The binder covered a surface of short helices and loops on a molybdenum cofactor sulfurase middle domain-containing protein from Kineococcus, where a largely nonpolar patch adjoined loops rich in lysine and arginine. All structures and binding effects described here were computed rather than measured, and are at best reasonable estimates.

Target sequence: MSVTGTLHSIGLFPVKSTGGLSPTSAALDADGLVGDRGFAVVDATGAALRAKSHPALAGLQVLGPPGAPRLQVPGGVSLADLLGVPGARLAPVAGGARQVEAVHVVSRRQRTAPGAGDTARANLVVDLHGGPEPDAGDWVGGTLRVGDVELEVVGVPRHCGGVFARVLRGGTVRNGDVAELRPGTPG

Starting minibinder, 67 residues: DTEEEFQRFFDNMANYLNSDGDAFDDDDDDDDDDAAASAAVEEAYERFKRIYQAYLNGKRSFEDYLQ

Two binder helices lay across the patch around target P55, P74 and L82, and the aspartate-rich loop between them faced the basic region. Each mutant was made from, and compared with, the best design so far, termed the parent.

The first mutant, F9L+A40E, changed helix 1 residue F9, which rested against target A56, G59, L60, P74 and L82, and helix 2 residue A40, which met target S53 and P55. This variant was predicted to bind the target far worse, and could not be placed on it reliably. Leucine may have underfilled the nonpolar site, or glutamate may have crowded the proline.

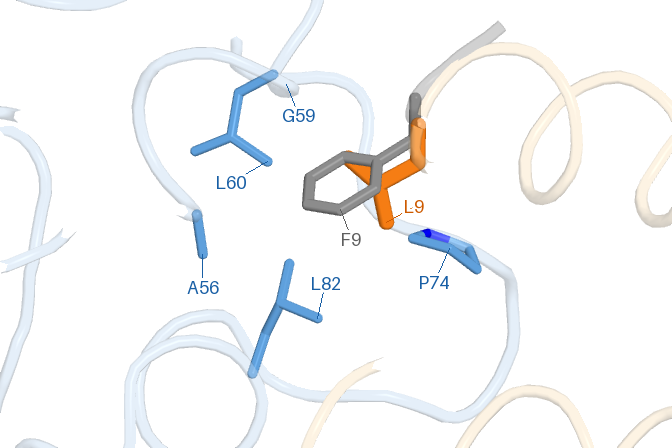
F9L beside target A56, G59, L60, P74 and L82, with the old side chain gray, the new one orange and target residues blue. Each close-up shows one of several predicted models, with close polar atoms joined by dashes; a bond that most other predictions lack is treated as absent in the text.

E5Y replaced a helix 1 glutamate lying against target Q72 and P74. Compared with the parent, it produced far looser predicted binding. No dependable complex emerged, so contacts could not explain the loss, although a rigid ring may have fitted poorly against this target loop.

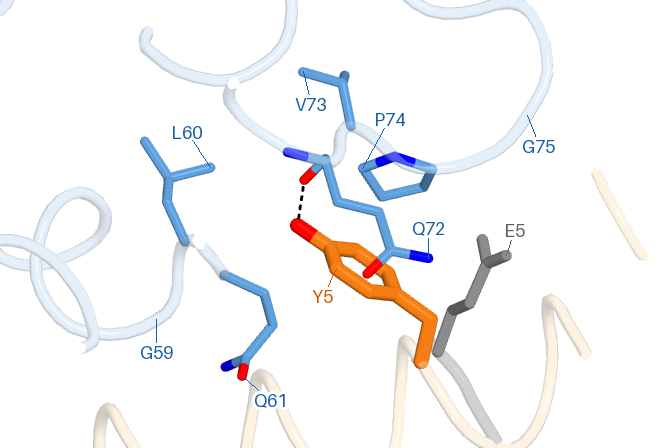
E5Y near target Q61, Q72, P74 and G75.

F9Q+D20G altered the phenylalanine on the nonpolar patch and a loop aspartate touching target G117. The pair was computed to be strongly unfavorable for binding, and the binder's position became uncertain. A polar amide was probably a poor substitute for a ring among hydrocarbon side chains, though the glycine could also have contributed.

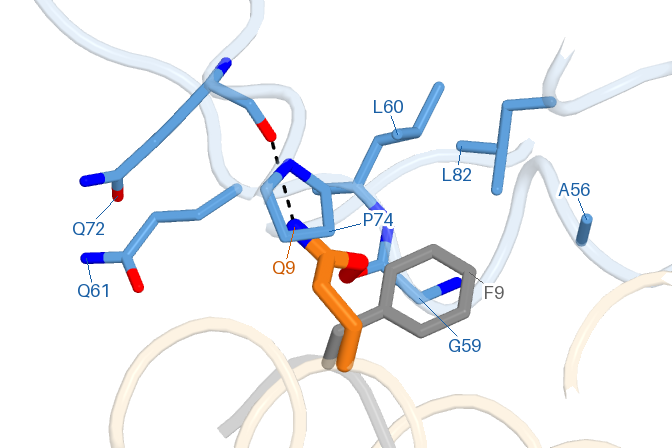
F9Q near target A56, L60, P74 and L82.

E5D+R47I shortened the side chain beside target Q72 and P74 and replaced a helix 2 arginine that ran along target L82, L83 and G84. Against the parent, it likely lost on predicted binding. No reliable arrangement was found. Both new side chains had less reach, and either could have fallen short of the target.

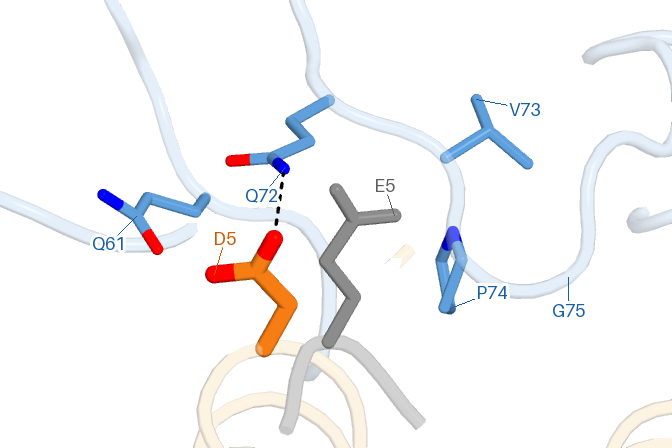
E5D near target Q72, P74 and G75.

E5S+A44I changed the same glutamate together with a helix 2 alanine seated on target P55. The variant was expected to bind far worse, and had no well-defined placement. Serine may have been too short to reach the target loop, while branched isoleucine may have pushed helix 2 off the proline.

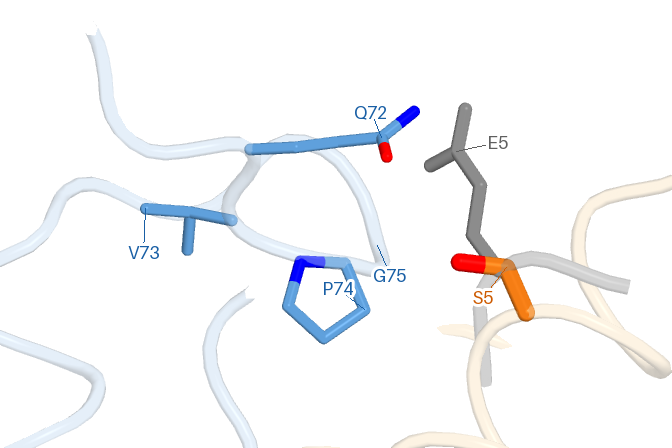
E5S near target Q72, V73, P74 and G75.

R8N+D29E replaced a helix 1 arginine hydrogen-bonded to target Q61 and a loop aspartate that grazed target R50 and R158. It produced roughly equivalent modelled binding and was not kept. Binder N8 only brushed target G59 and Q61, and E29 stayed at the fringe of target R50. Binder F24 moved from target H104 and F164 to S17, A58 and R121, and binder D25 lost its salt bridge to R121. The original hydrogen bond appeared dispensable, unless the rearrangement compensated for it.

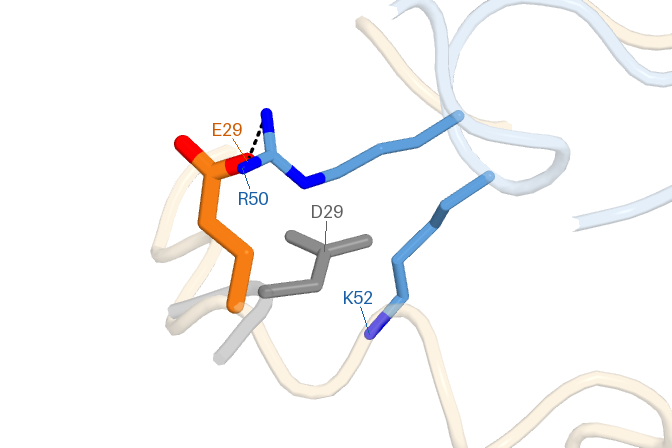
D29E near target R50 and K52.

G21H+D27I changed a loop glycine in marginal contact with target D118 and a loop aspartate with no steady partner. The pair was predicted to be neutral for binding, and the parent was retained. Binder H21 lay against D118 and hydrogen-bonded to it, while I27 remained unengaged. Binder D29 gained a salt bridge to target R50, and binder D32 met target K52, but these additions brought no clear benefit.

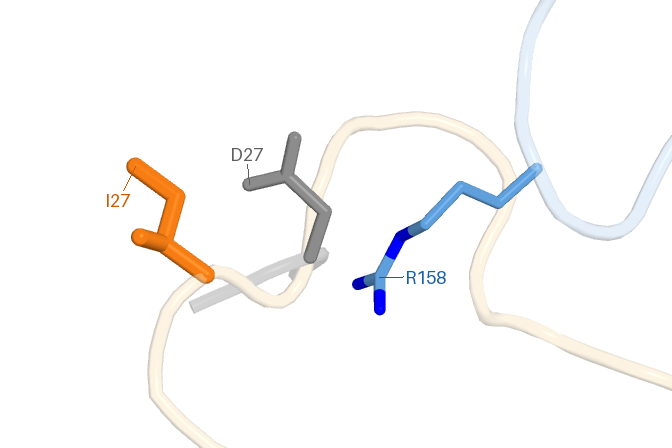
D27I near target R158, with the old binder laid onto the new pose.

D32E lengthened a helix 2 aspartate that skimmed target K52. Against the parent, it likely tied on predicted binding and was not adopted. The glutamate made no lasting target contact, suggesting that this position contributed little in that parent.

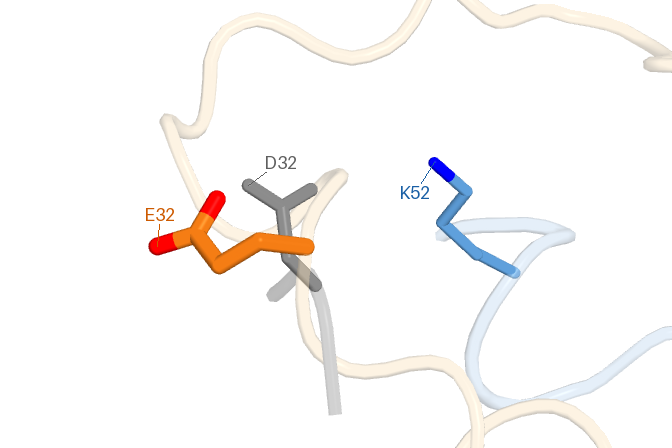
D32E near target K52.

F9L+A23R again removed the ring from the nonpolar patch, this time also changing a loop alanine at the edge of target D118. The variant was predicted to bind far worse and gave no trustworthy complex. Every mutant lacking binder F9 had suffered a large loss, which suggested that the ring mattered, although it was never changed alone.

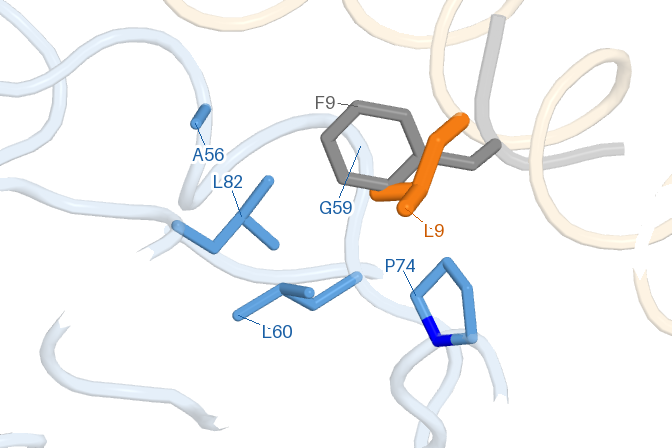
F9L near target A56, G59, L60, P74 and L82.

I51M replaced a helix 2 isoleucine nestled against target V77 and L82. Compared with the parent, it produced far looser computed binding, with no reliable contacts to inspect. Because methionine is also nonpolar, the compact, branched shape of isoleucine was probably what suited this site.

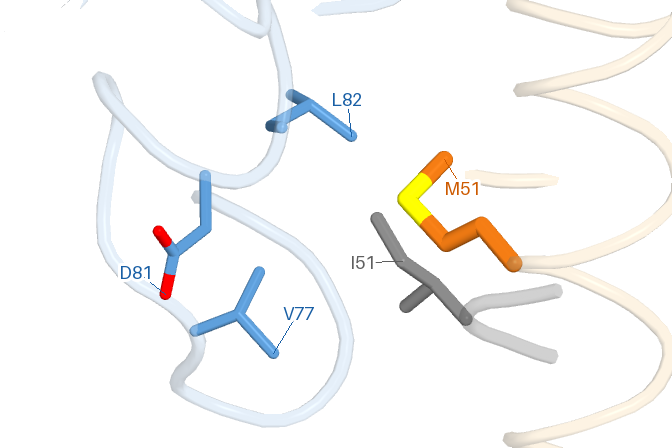
I51M near target V77, D81 and L82, with the variant laid onto the earlier design's pose.

D22W changed a loop aspartate that leaned on target K52. It was predicted to be favorable for binding, and the mutant became the parent. Tryptophan covered both target A51 and K52, although binder E5 lost contact with target Q72. The broad indole probably suited the alanine and the lysine's hydrocarbon stem better than a small carboxylate had.

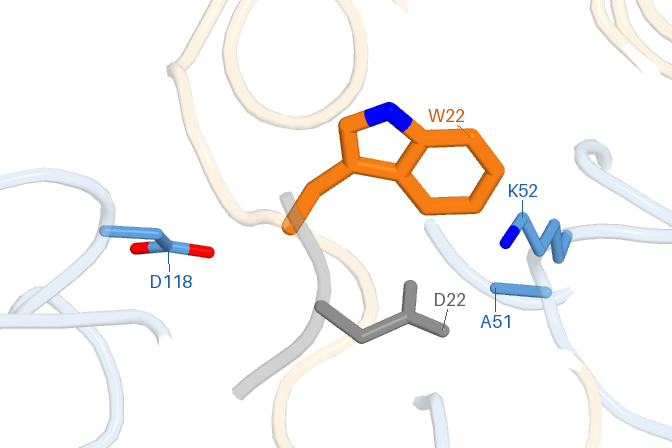
D22W near target A51, K52 and D118.

M13L altered a helix 1 methionine spanning target P55 and A56. Against the new parent, it likely lost on modelled binding. Leucine retained P55 but not A56, perhaps because it was shorter and less adaptable. Binder E5 regained target Q72 but lost a hydrogen bond to the target G75 backbone, while binder D32 picked up target K52.

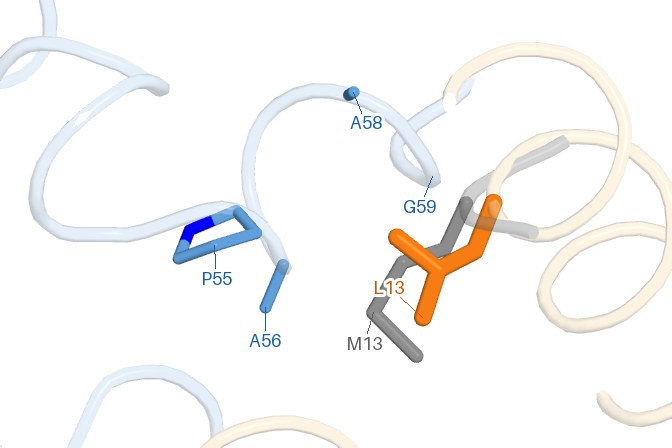
M13L near target P55, A56, A58 and G59.

F6W+D25E enlarged a helix 1 phenylalanine lying on target P74 and G75 and a loop aspartate whose backbone hydrogen-bonded to target K16. The variant was predicted to bind far worse. Binder W6 contacted target P74, V77 and L82 and bonded to the G75 backbone, while binder E25 met target R50. However, the binder shifted: its M13 reached target G59, its A40 left target S53 and P55, and its S19 lost a hydrogen bond to target D118. Either larger side chain may have gained local contacts at the expense of the overall fit.

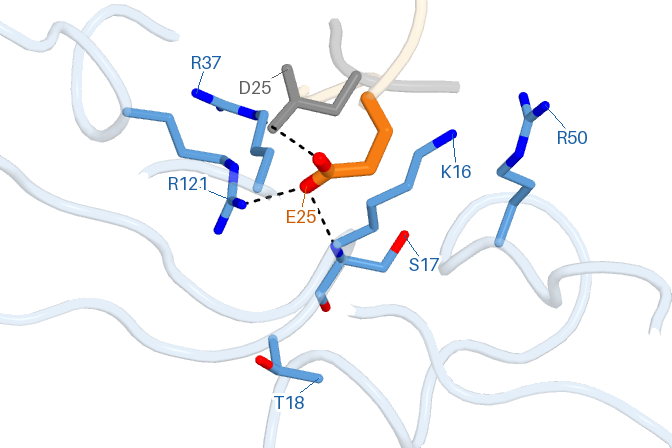
D25E near target K16, S17, R37, R50 and R121.

A23G+F24Y changed neighboring loop residues, an alanine with no steady contact in this parent and a phenylalanine resting on target H104. It produced tighter predicted binding, and both changes were carried forward. The binder G23 backbone hydrogen-bonded to target D118, and binder Y24 bonded to target K52 while lying against target H159. Binder Y16 replaced S19 as a hydrogen-bond partner of D118, and binder D32 gained a salt bridge to target R50 and contact with K52. Glycine may have let the backbone turn toward the target while tyrosine supplied a polar anchor, but their effects were not separated.

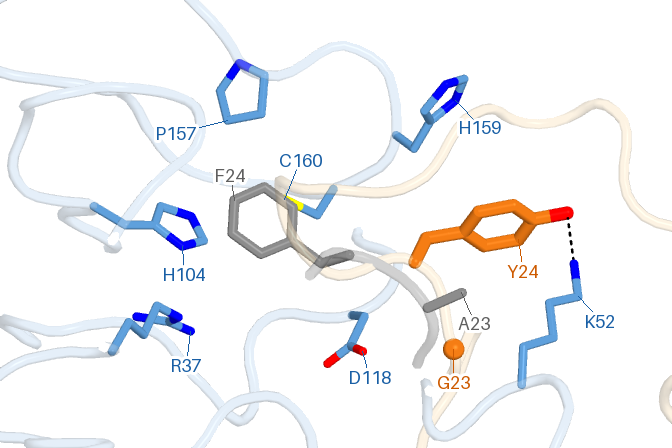
F24Y and A23G near target K52, H104, D118 and H159.

E5Q+D29Y replaced the helix 1 glutamate, which now touched target P74 and bonded to the G75 backbone, and a loop aspartate just within reach of target H159. The pair was computed to be favorable for binding and entered the parent. Binder Q5 kept those interactions and added target Q72, Y29 settled against H159, and binder D27 gained a hydrogen bond to the target C160 backbone. Unlike tyrosine, aspartate or serine, glutamine preserved the shape of glutamate, which may explain its fit at position 5. The gain could equally have come from the new ring at position 29.

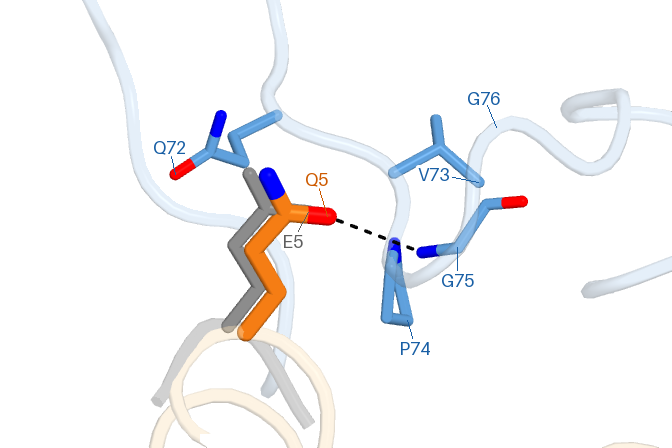
E5Q near target Q72, P74 and G75.

D20G, now made alone, removed a loop side chain that lightly touched target G115, A116, G117 and D118. Against the parent, it likely lost on predicted binding. Glycine had no steady partner, and binder Y16 and G21 lost their hydrogen bonds to target D118. Y16 also traded target A120 for A51, while binder Y24 gained target R37 and V100. The aspartate had probably helped shape the loop for its neighbors' interactions.

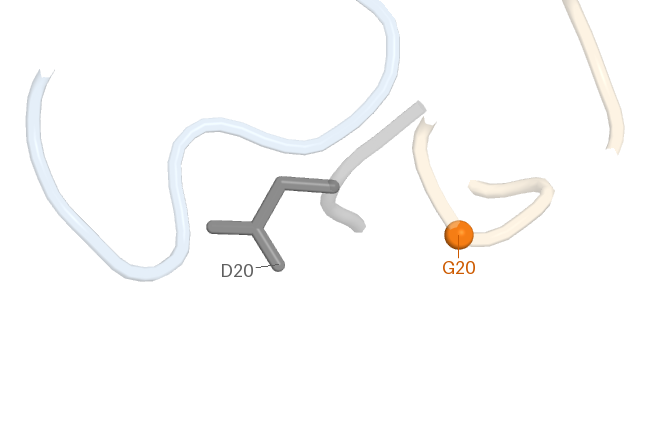
D20G, with the old binder laid onto the new pose.

The best design overall carried E5Q+D22W+A23G+F24Y+D29Y. It had a confidently modelled interface and was predicted to bind far better than the starting design.

Final sequence: DTEEQFQRFFDNMANYLNSDGWGYDDDDYDDDDDAAASAAVEEAYERFKRIYQAYLNGKRSFEDYLQ

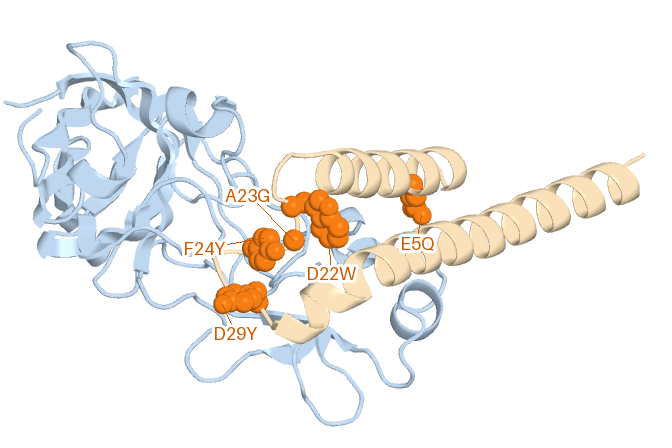
The final complex, with the target pale blue, the binder pale orange and side chains that differ from the start as orange spheres.

On the nonpolar patch, the predictions favored keeping the helices' close fit: aromatic F9 among target A56, L60, P74 and L82, flexible M13 across target P55 and A56, and branched I51 against target V77 and L82. Binder position 5 suited glutamine or glutamate. Paired changes gave weaker support for retaining binder F6, the long R47, and the small A40 and A44 over target P55.

In the binder loop, the predictions favored tryptophan at 22 against target K52 and aspartate at 20. With less certain individual credit, they also favored glycine at 23 beside target D118 and tyrosines at 24 and 29 against target H159. Acidic residues complemented the basic surface in the final model, where binder D25 formed salt bridges with target K16, R37 and R121, supported by binder D26 and D28. The predictions argued against shrinking the ring at 9, enlarging closely fitted residues, introducing glycine at 20, or treating nonpolar side chains of similar size as interchangeable.